Interviewer: How does a binder grip a surface that mixes greasy side chains, charges and exposed backbone? That is the problem at this site on the DNA polymerase beta subunit from Desulfobacterales.

The target sequence, possibly a single domain, is: MNISQKNLATYRETARKKENAAKEQIQYRYKKAWKTAYNLSKILKEEFHVTETFVFGSLGYLRPELFHMHSDIDIAVRGLDHKKYYSAVARLMDCDFEVDLIMMDFASNKLRQRIEKEGILL

The starting nanobody is: EVQLVESGGGLVQPGGSLRLSCAASGSILSILVMAWYRQAPGKGRELVAGITNTGGTDYADSVKGRFTISRDNAKNTLYLQMNSLRPEDTAVYYCAFLILGPGADYPSDYWGQGTLVTVSS

Designer: It has to cover nonpolar groups while giving buried polar ones a partner. All structures and binding effects here are computed, not measured. Numbering runs sequentially along each chain, without an antibody scheme.

Interviewer: Take Ile51Ser+Tyr106Lys. Ile51 in CDR2 has no steady contact, and Tyr106 in CDR3 rests against target Lys35. Does the pair damage binding?

Designer: It doesn't; predicted binding improves, and both mutations stay. Lys106 still meets target Lys35, Ser51 grazes target Leu62, and binder Thr54 settles against target Gly119 and Ile120. CDR2 may sit better, but neither mutation can be credited alone.

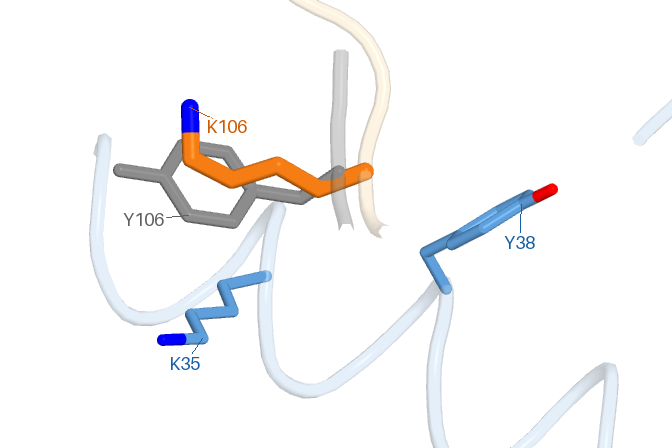
Tyr106Lys beside target Lys35 and Tyr38, with the old side chain gray, the new one orange and target residues blue. Here and below, any dashes link polar atoms that lie close in one sampled model; the description keeps to bonds found in a majority of the models.

Interviewer: Suppose Thr54Val+Asp105Met is added. Thr54 touches target Phe54 and Gly119 through Leu121, and hydrogen-bonds to the backbone of Lys117 and Gly119. Asp105 skims target Lys35 and Tyr38. Is this a poorer binder?

Designer: Yes, a poorer one in the predictions, so it is dropped. Val54 still touches target Phe54 and Leu121 but loses the hydrogen bonds, while Met105 makes only glancing contacts. Valine has a methyl where threonine has its hydroxyl, which is probably the cost.

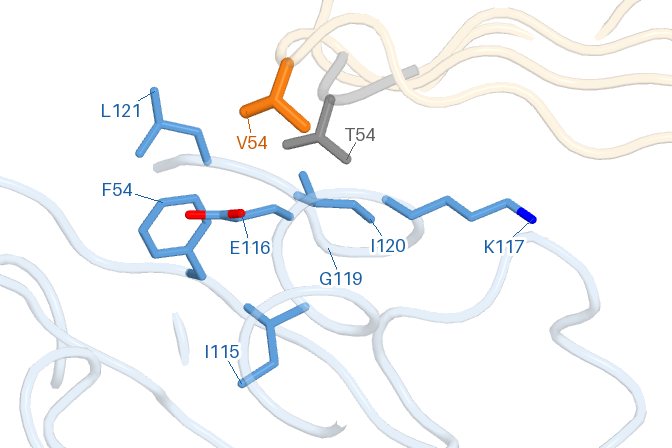
Thr54Val near target Phe54, Lys117, Gly119 and Leu121.

Interviewer: Thr54Ile+Pro107Phe replaces that same threonine and a CDR3 proline lying against target Tyr38. What does it do to binding?

Designer: It weakens predicted binding. Phe107 reaches target Trp34, Tyr38 and Leu122, but Ile54 lacks threonine's hydrogen bonds. Binder Gly56 also loses its backbone bond to target Lys117, and binder Leu100 leaves Tyr38. The added bulk apparently cannot repay those losses.

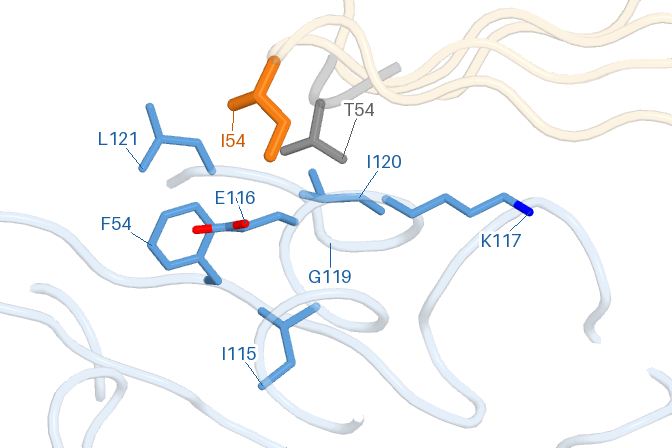
Thr54Ile beside target Phe54, Lys117 and Gly119.

Interviewer: In Ser30Arg+Val33Arg+Gly101Leu, only Val33 in CDR1 starts with steady contacts, on target Leu62 and Ile120. Is the effect on affinity enhancing, neutral or detrimental?

Designer: Strongly enhancing, as modelled, and this becomes the best design so far. Arg33 keeps those contacts and hydrogen-bonds to target Tyr30 and the Tyr61 backbone. Arg30 brushes target Leu121 and Leu122, Leu101 finds no steady partner, and binder Asp109 gains a bond to target Tyr30. Arg33, with its nonpolar stem and polar tip, is the likeliest contributor, though it isn't isolated.

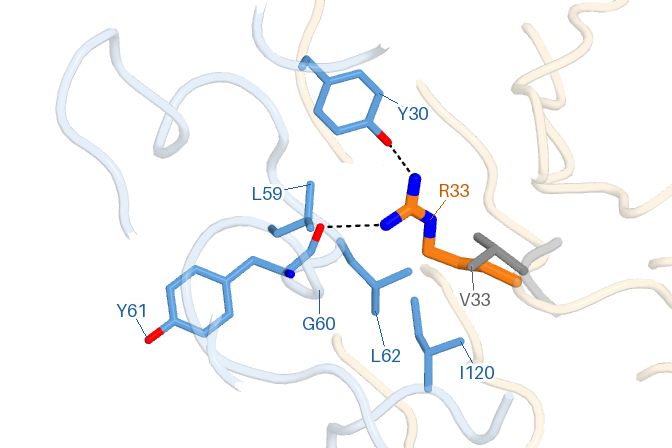
Val33Arg among target Tyr30, Tyr61, Leu62 and Ile120.

Interviewer: Is Gly50Thr+Asn53Ser+Ala104Phe deleterious? Asn53 lies against target Leu121 and bonds to its backbone, while Gly50 and Ala104 just reach target Leu62 and Tyr38, respectively.

Designer: Yes, the prediction is severely deleterious. No reliable bound arrangement emerges, so contacts cannot explain it. Serine may be too short for the backbone bond, or the larger residues may crowd their neighbours.

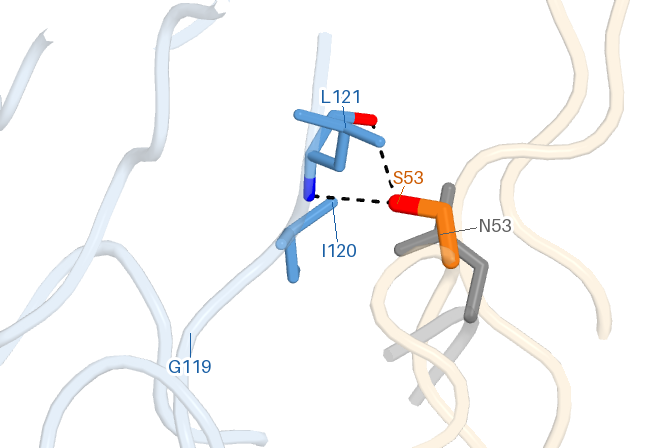
Asn53Ser beside target Gly119, Ile120 and Leu121.

Interviewer: Leu32Ile+Ser51Arg+Asn53Lys also changes that asparagine, along with Leu32, which sits on target Ile120, and Ser51, at the edge of target Leu62. Does this damage binding?

Designer: It does; predicted binding suffers badly, with no dependable placement on the target. Losing Asn53 is a shared suspect, although fitting arginine into position 51 could be just as disruptive.

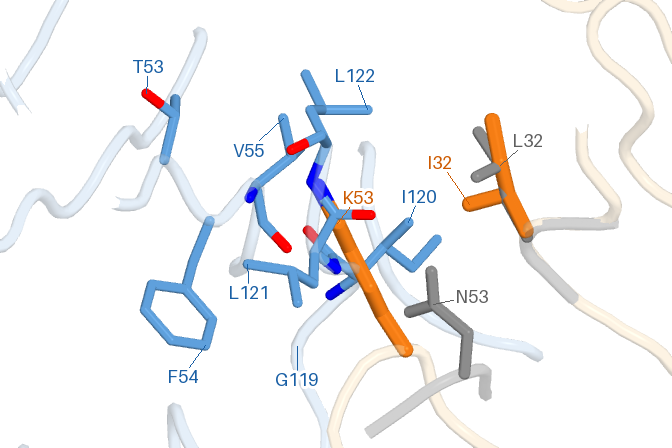
Asn53Lys+Leu32Ile laid onto the earlier design's pose, near target Ile120, Leu121 and Leu122.

Interviewer: Suppose Leu32Phe+Thr54Asn+Lys106Asp is present. Leu32 meets target Ile120, Lys106 meets target Lys35, and Thr54 now bonds to the target backbone at Glu116 and Gly119. Does the binder become poorer?

Designer: Yes, it is expected to be poorer. Phe32 adds target Tyr38 and Leu122, and Asp106 stays against Lys35, but Asn54 keeps only the Glu116 bond. Binder Arg33 loses its bond to target Tyr61, and binder Asp105 its salt bridge to Lys35. These losses plausibly outweigh the new packing.

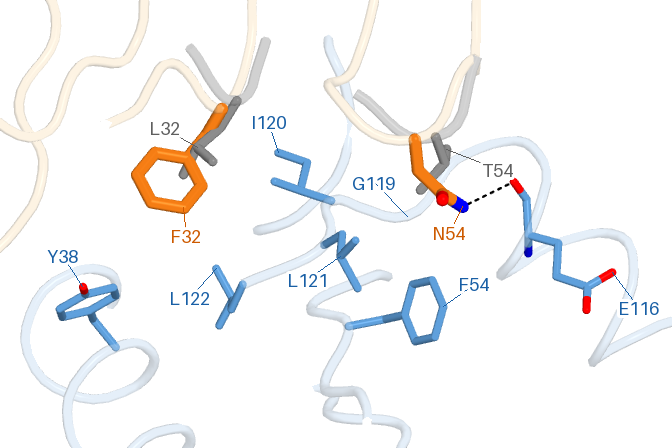
Thr54Asn+Leu32Phe with target Tyr38, Glu116, Gly119 and Ile120.

Interviewer: What does Arg33Pro+Thr54Ser+Pro107Gly do? It replaces the arginine bonded to target Tyr30 and Tyr61, the backbone-binding threonine, and the proline now resting on target Trp34 and Tyr38.

Designer: It greatly weakens computed binding and leaves the complex uncertain. Proline cannot supply arginine's hydrogen bonds, and glycine may loosen CDR3. Serine's share can't be separated here.

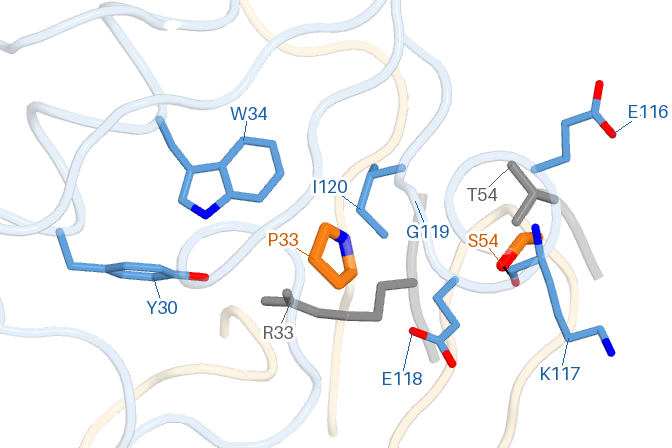
Thr54Ser+Arg33Pro with target Tyr30, Trp34, Glu116 and Gly119.

Interviewer: How would you classify Arg30His+Asp58Asn+Pro107Gly? Arg30 lightly touches the target's last residues, Asp58 forms a salt bridge with target Arg63, and Pro107 has those aromatic contacts.

Designer: Highly detrimental in the predictions, with no trustworthy docking. Neutralizing the salt bridge could matter, as could again exchanging a rigid proline for glycine.

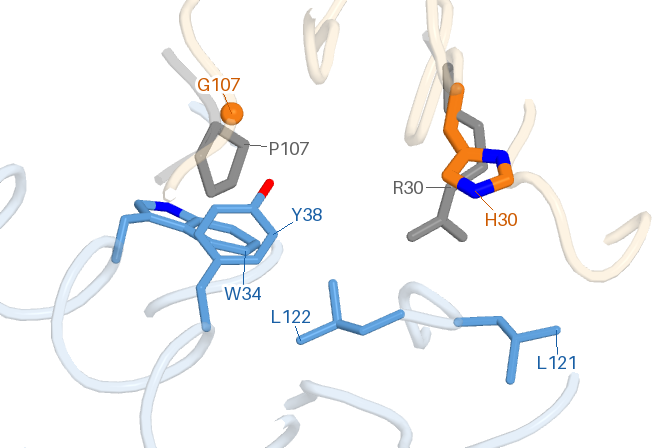
Pro107Gly+Arg30His near target Trp34, Tyr38, Leu121 and Leu122.

Interviewer: Arg33Lys+Gly50Arg+Asp58Leu changes the partners of target Tyr30, Leu62 and Arg63. Is it deleterious?

Designer: Yes, sharply so by prediction, and there is no credible complex to inspect. Lysine keeps the charge but lacks arginine's spread of hydrogen-bond donors, leucine cannot form a salt bridge, and position 50 may have little room. Any could be responsible.

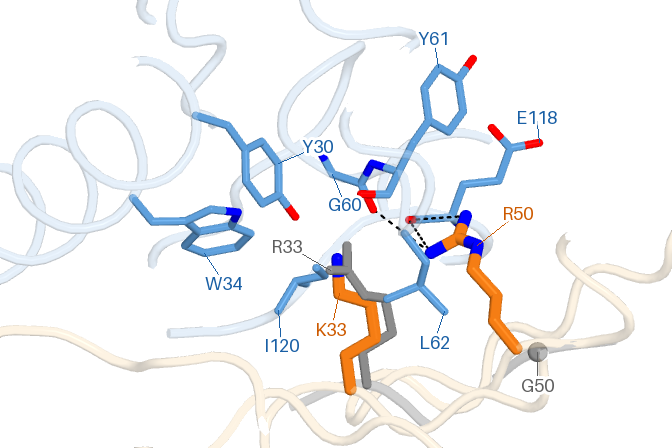
Arg33Lys+Gly50Arg among target Tyr30, Tyr61, Leu62 and Ile120.

Interviewer: Consider Thr52Val+Tyr59Phe+Ser108Thr. Thr52 touches target Leu62 and Ile120 and bonds to the Gly119 backbone. Tyr59's backbone bonds to target Arg63, and Ser108 has no steady partner. Is binding damaged?

Designer: It isn't; modelled binding improves, making this the best design so far. Val52 gives up the hydrogen bond, keeps the packing and adds target Glu118. Phe59 retains the backbone bond, and Thr108 still lacks a steady partner. A nonpolar residue may suit the space between Leu62 and Ile120, though the other mutations could contribute.

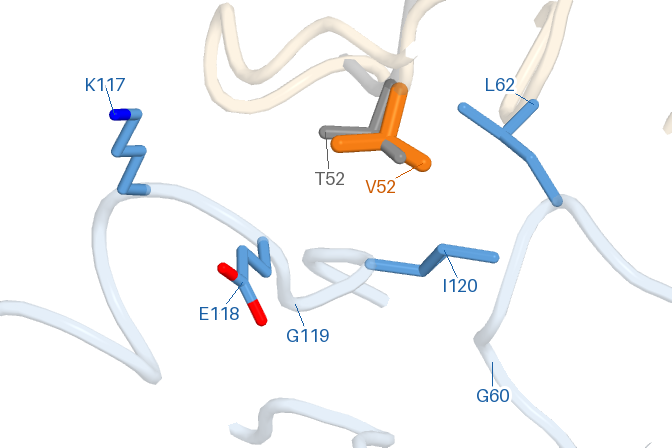
Thr52Val beside target Leu62, Glu118, Gly119 and Ile120.

Interviewer: Suppose it also carries Arg33His+Leu100Glu+Ala104Asp. Arg33 now bonds to the backbone of target Leu59 too, while Leu100 leans on target Tyr38 and Ala104 grazes it. Is that a poorer binder?

Designer: Yes, a far poorer one, as computed. His33 still touches target Leu62 and Ile120 but makes none of arginine's hydrogen bonds. Glu100 touches and bonds to Tyr38, while Asp104 loses contact. The missing bonds are a likely cause, and the new acids may be costly to pull from water.

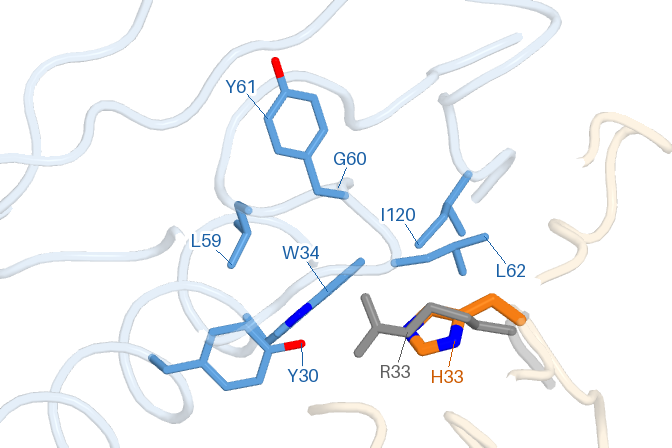
Arg33His among target Tyr30, Leu59, Tyr61 and Leu62.

Interviewer: What does Leu32Tyr+Leu100Thr+Lys106Leu do to binding? The old residues meet target Ile120, Tyr38 and Lys35, respectively.

Designer: It weakens predicted binding greatly. Tyr32 adds target Leu122 and Leu106 stays on Lys35, but Thr100 hardly reaches Tyr38. Again binder Arg33 loses its Tyr61 bond and binder Asp105 its salt bridge. An aromatic at 32 may shift CDR1, although both variants with one also replace Lys106.

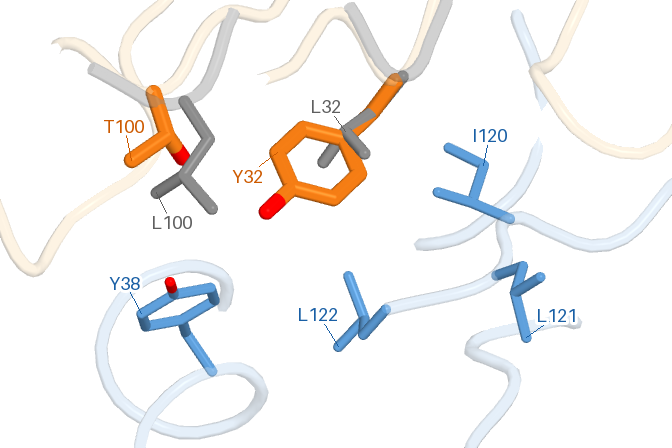
Leu32Tyr+Leu100Thr near target Tyr38, Ile120 and Leu122.

Interviewer: Is Val52Ile+Ala104Gln enhancing, neutral or detrimental? Val52 nestles against target Leu62, Glu118 and Ile120, and Ala104 skims target Tyr38.

Designer: Very detrimental to predicted affinity. Ile52 keeps those neighbours and adds target Gly119, and Gln104 still skims Tyr38, so the contacts don't explain the drop. Either position may have a size limit.

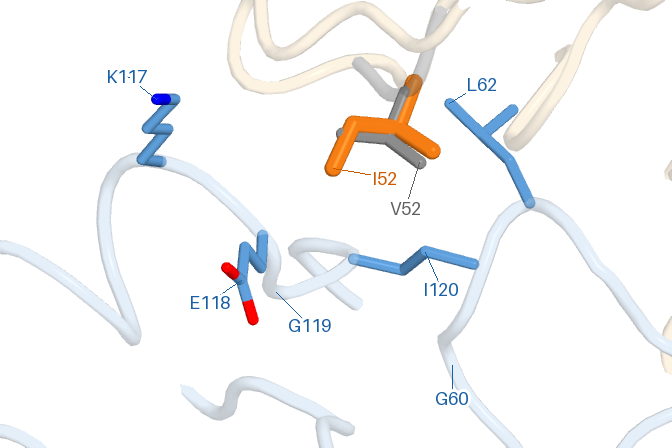
Val52Ile beside target Leu62, Glu118, Gly119 and Ile120.

Interviewer: And Thr54Ser+Asp105Asn? Thr54 touches target Phe54 and Leu121 alongside its backbone bonds, and Asp105 forms the salt bridge to target Lys35. Is this deleterious?

Designer: No, it is predicted to be neutral, and it isn't carried forward. Ser54 loses the packing but keeps the bonds to target Glu116 and Gly119, while Asn105 touches Lys35 without a salt bridge. This suggests that the hydroxyl at 54 matters more than the methyl, and that this salt bridge is dispensable.

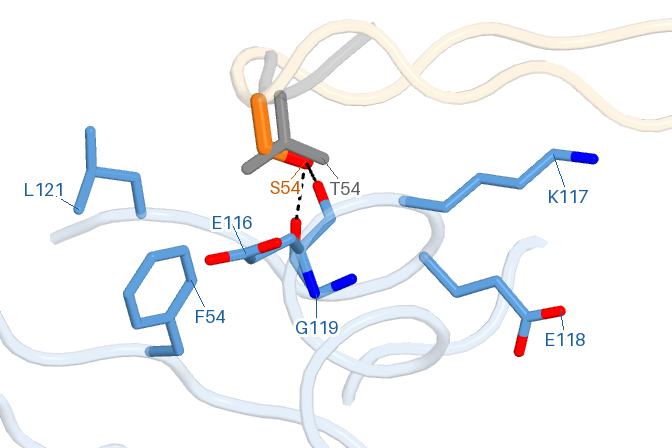
Thr54Ser with target Phe54, Glu116, Gly119 and Leu121.

Interviewer: Which design comes out best overall?

Designer: The one carrying Ser30Arg+Val33Arg+Ile51Ser+Thr52Val+Tyr59Phe+Gly101Leu+Tyr106Lys+Ser108Thr. It is predicted to bind far better than the start, with a confidently modelled interface.

Its sequence is: EVQLVESGGGLVQPGGSLRLSCAASGSILRILRMAWYRQAPGKGRELVAGSVNTGGTDFADSVKGRFTISRDNAKNTLYLQMNSLRPEDTAVYYCAFLILLPGADKPTDYWGQGTLVTVSS

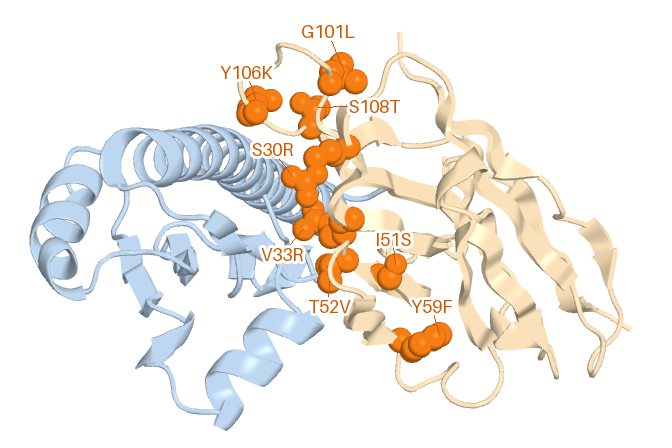
The whole final complex, with the target pale blue, the binder pale orange and side chains that differ from the start as orange spheres.

Interviewer: So what does this target want from a binder?

Designer: The predictions favor hydrogen bonds to its exposed backbone, surrounded by snug packing. In CDR1, that means arginine at 33, lying across target Leu62 and Ile120 and bonding to target Tyr30 and the Leu59 and Tyr61 backbone. In CDR2, they favor compact valine at 52, asparagine at 53 for the target's Leu121 backbone, a small hydroxyl residue at 54, and aspartate at 58 facing target Arg63. In CDR3, Leu98, Leu100 and Pro107 provide nonpolar cover for target Trp34 and Tyr38.

Because the mutations come in groups, each preference is an inference. Still, the predictions argue against replacing binder Arg33, Asn53, Asp58, Leu100 or Pro107, removing the hydroxyl at 54, placing aromatics at 32, or enlarging Gly50, Val52 or Ala104. They also disfavor extra bulk that comes at the expense of hydrogen bonds to the target's backbone.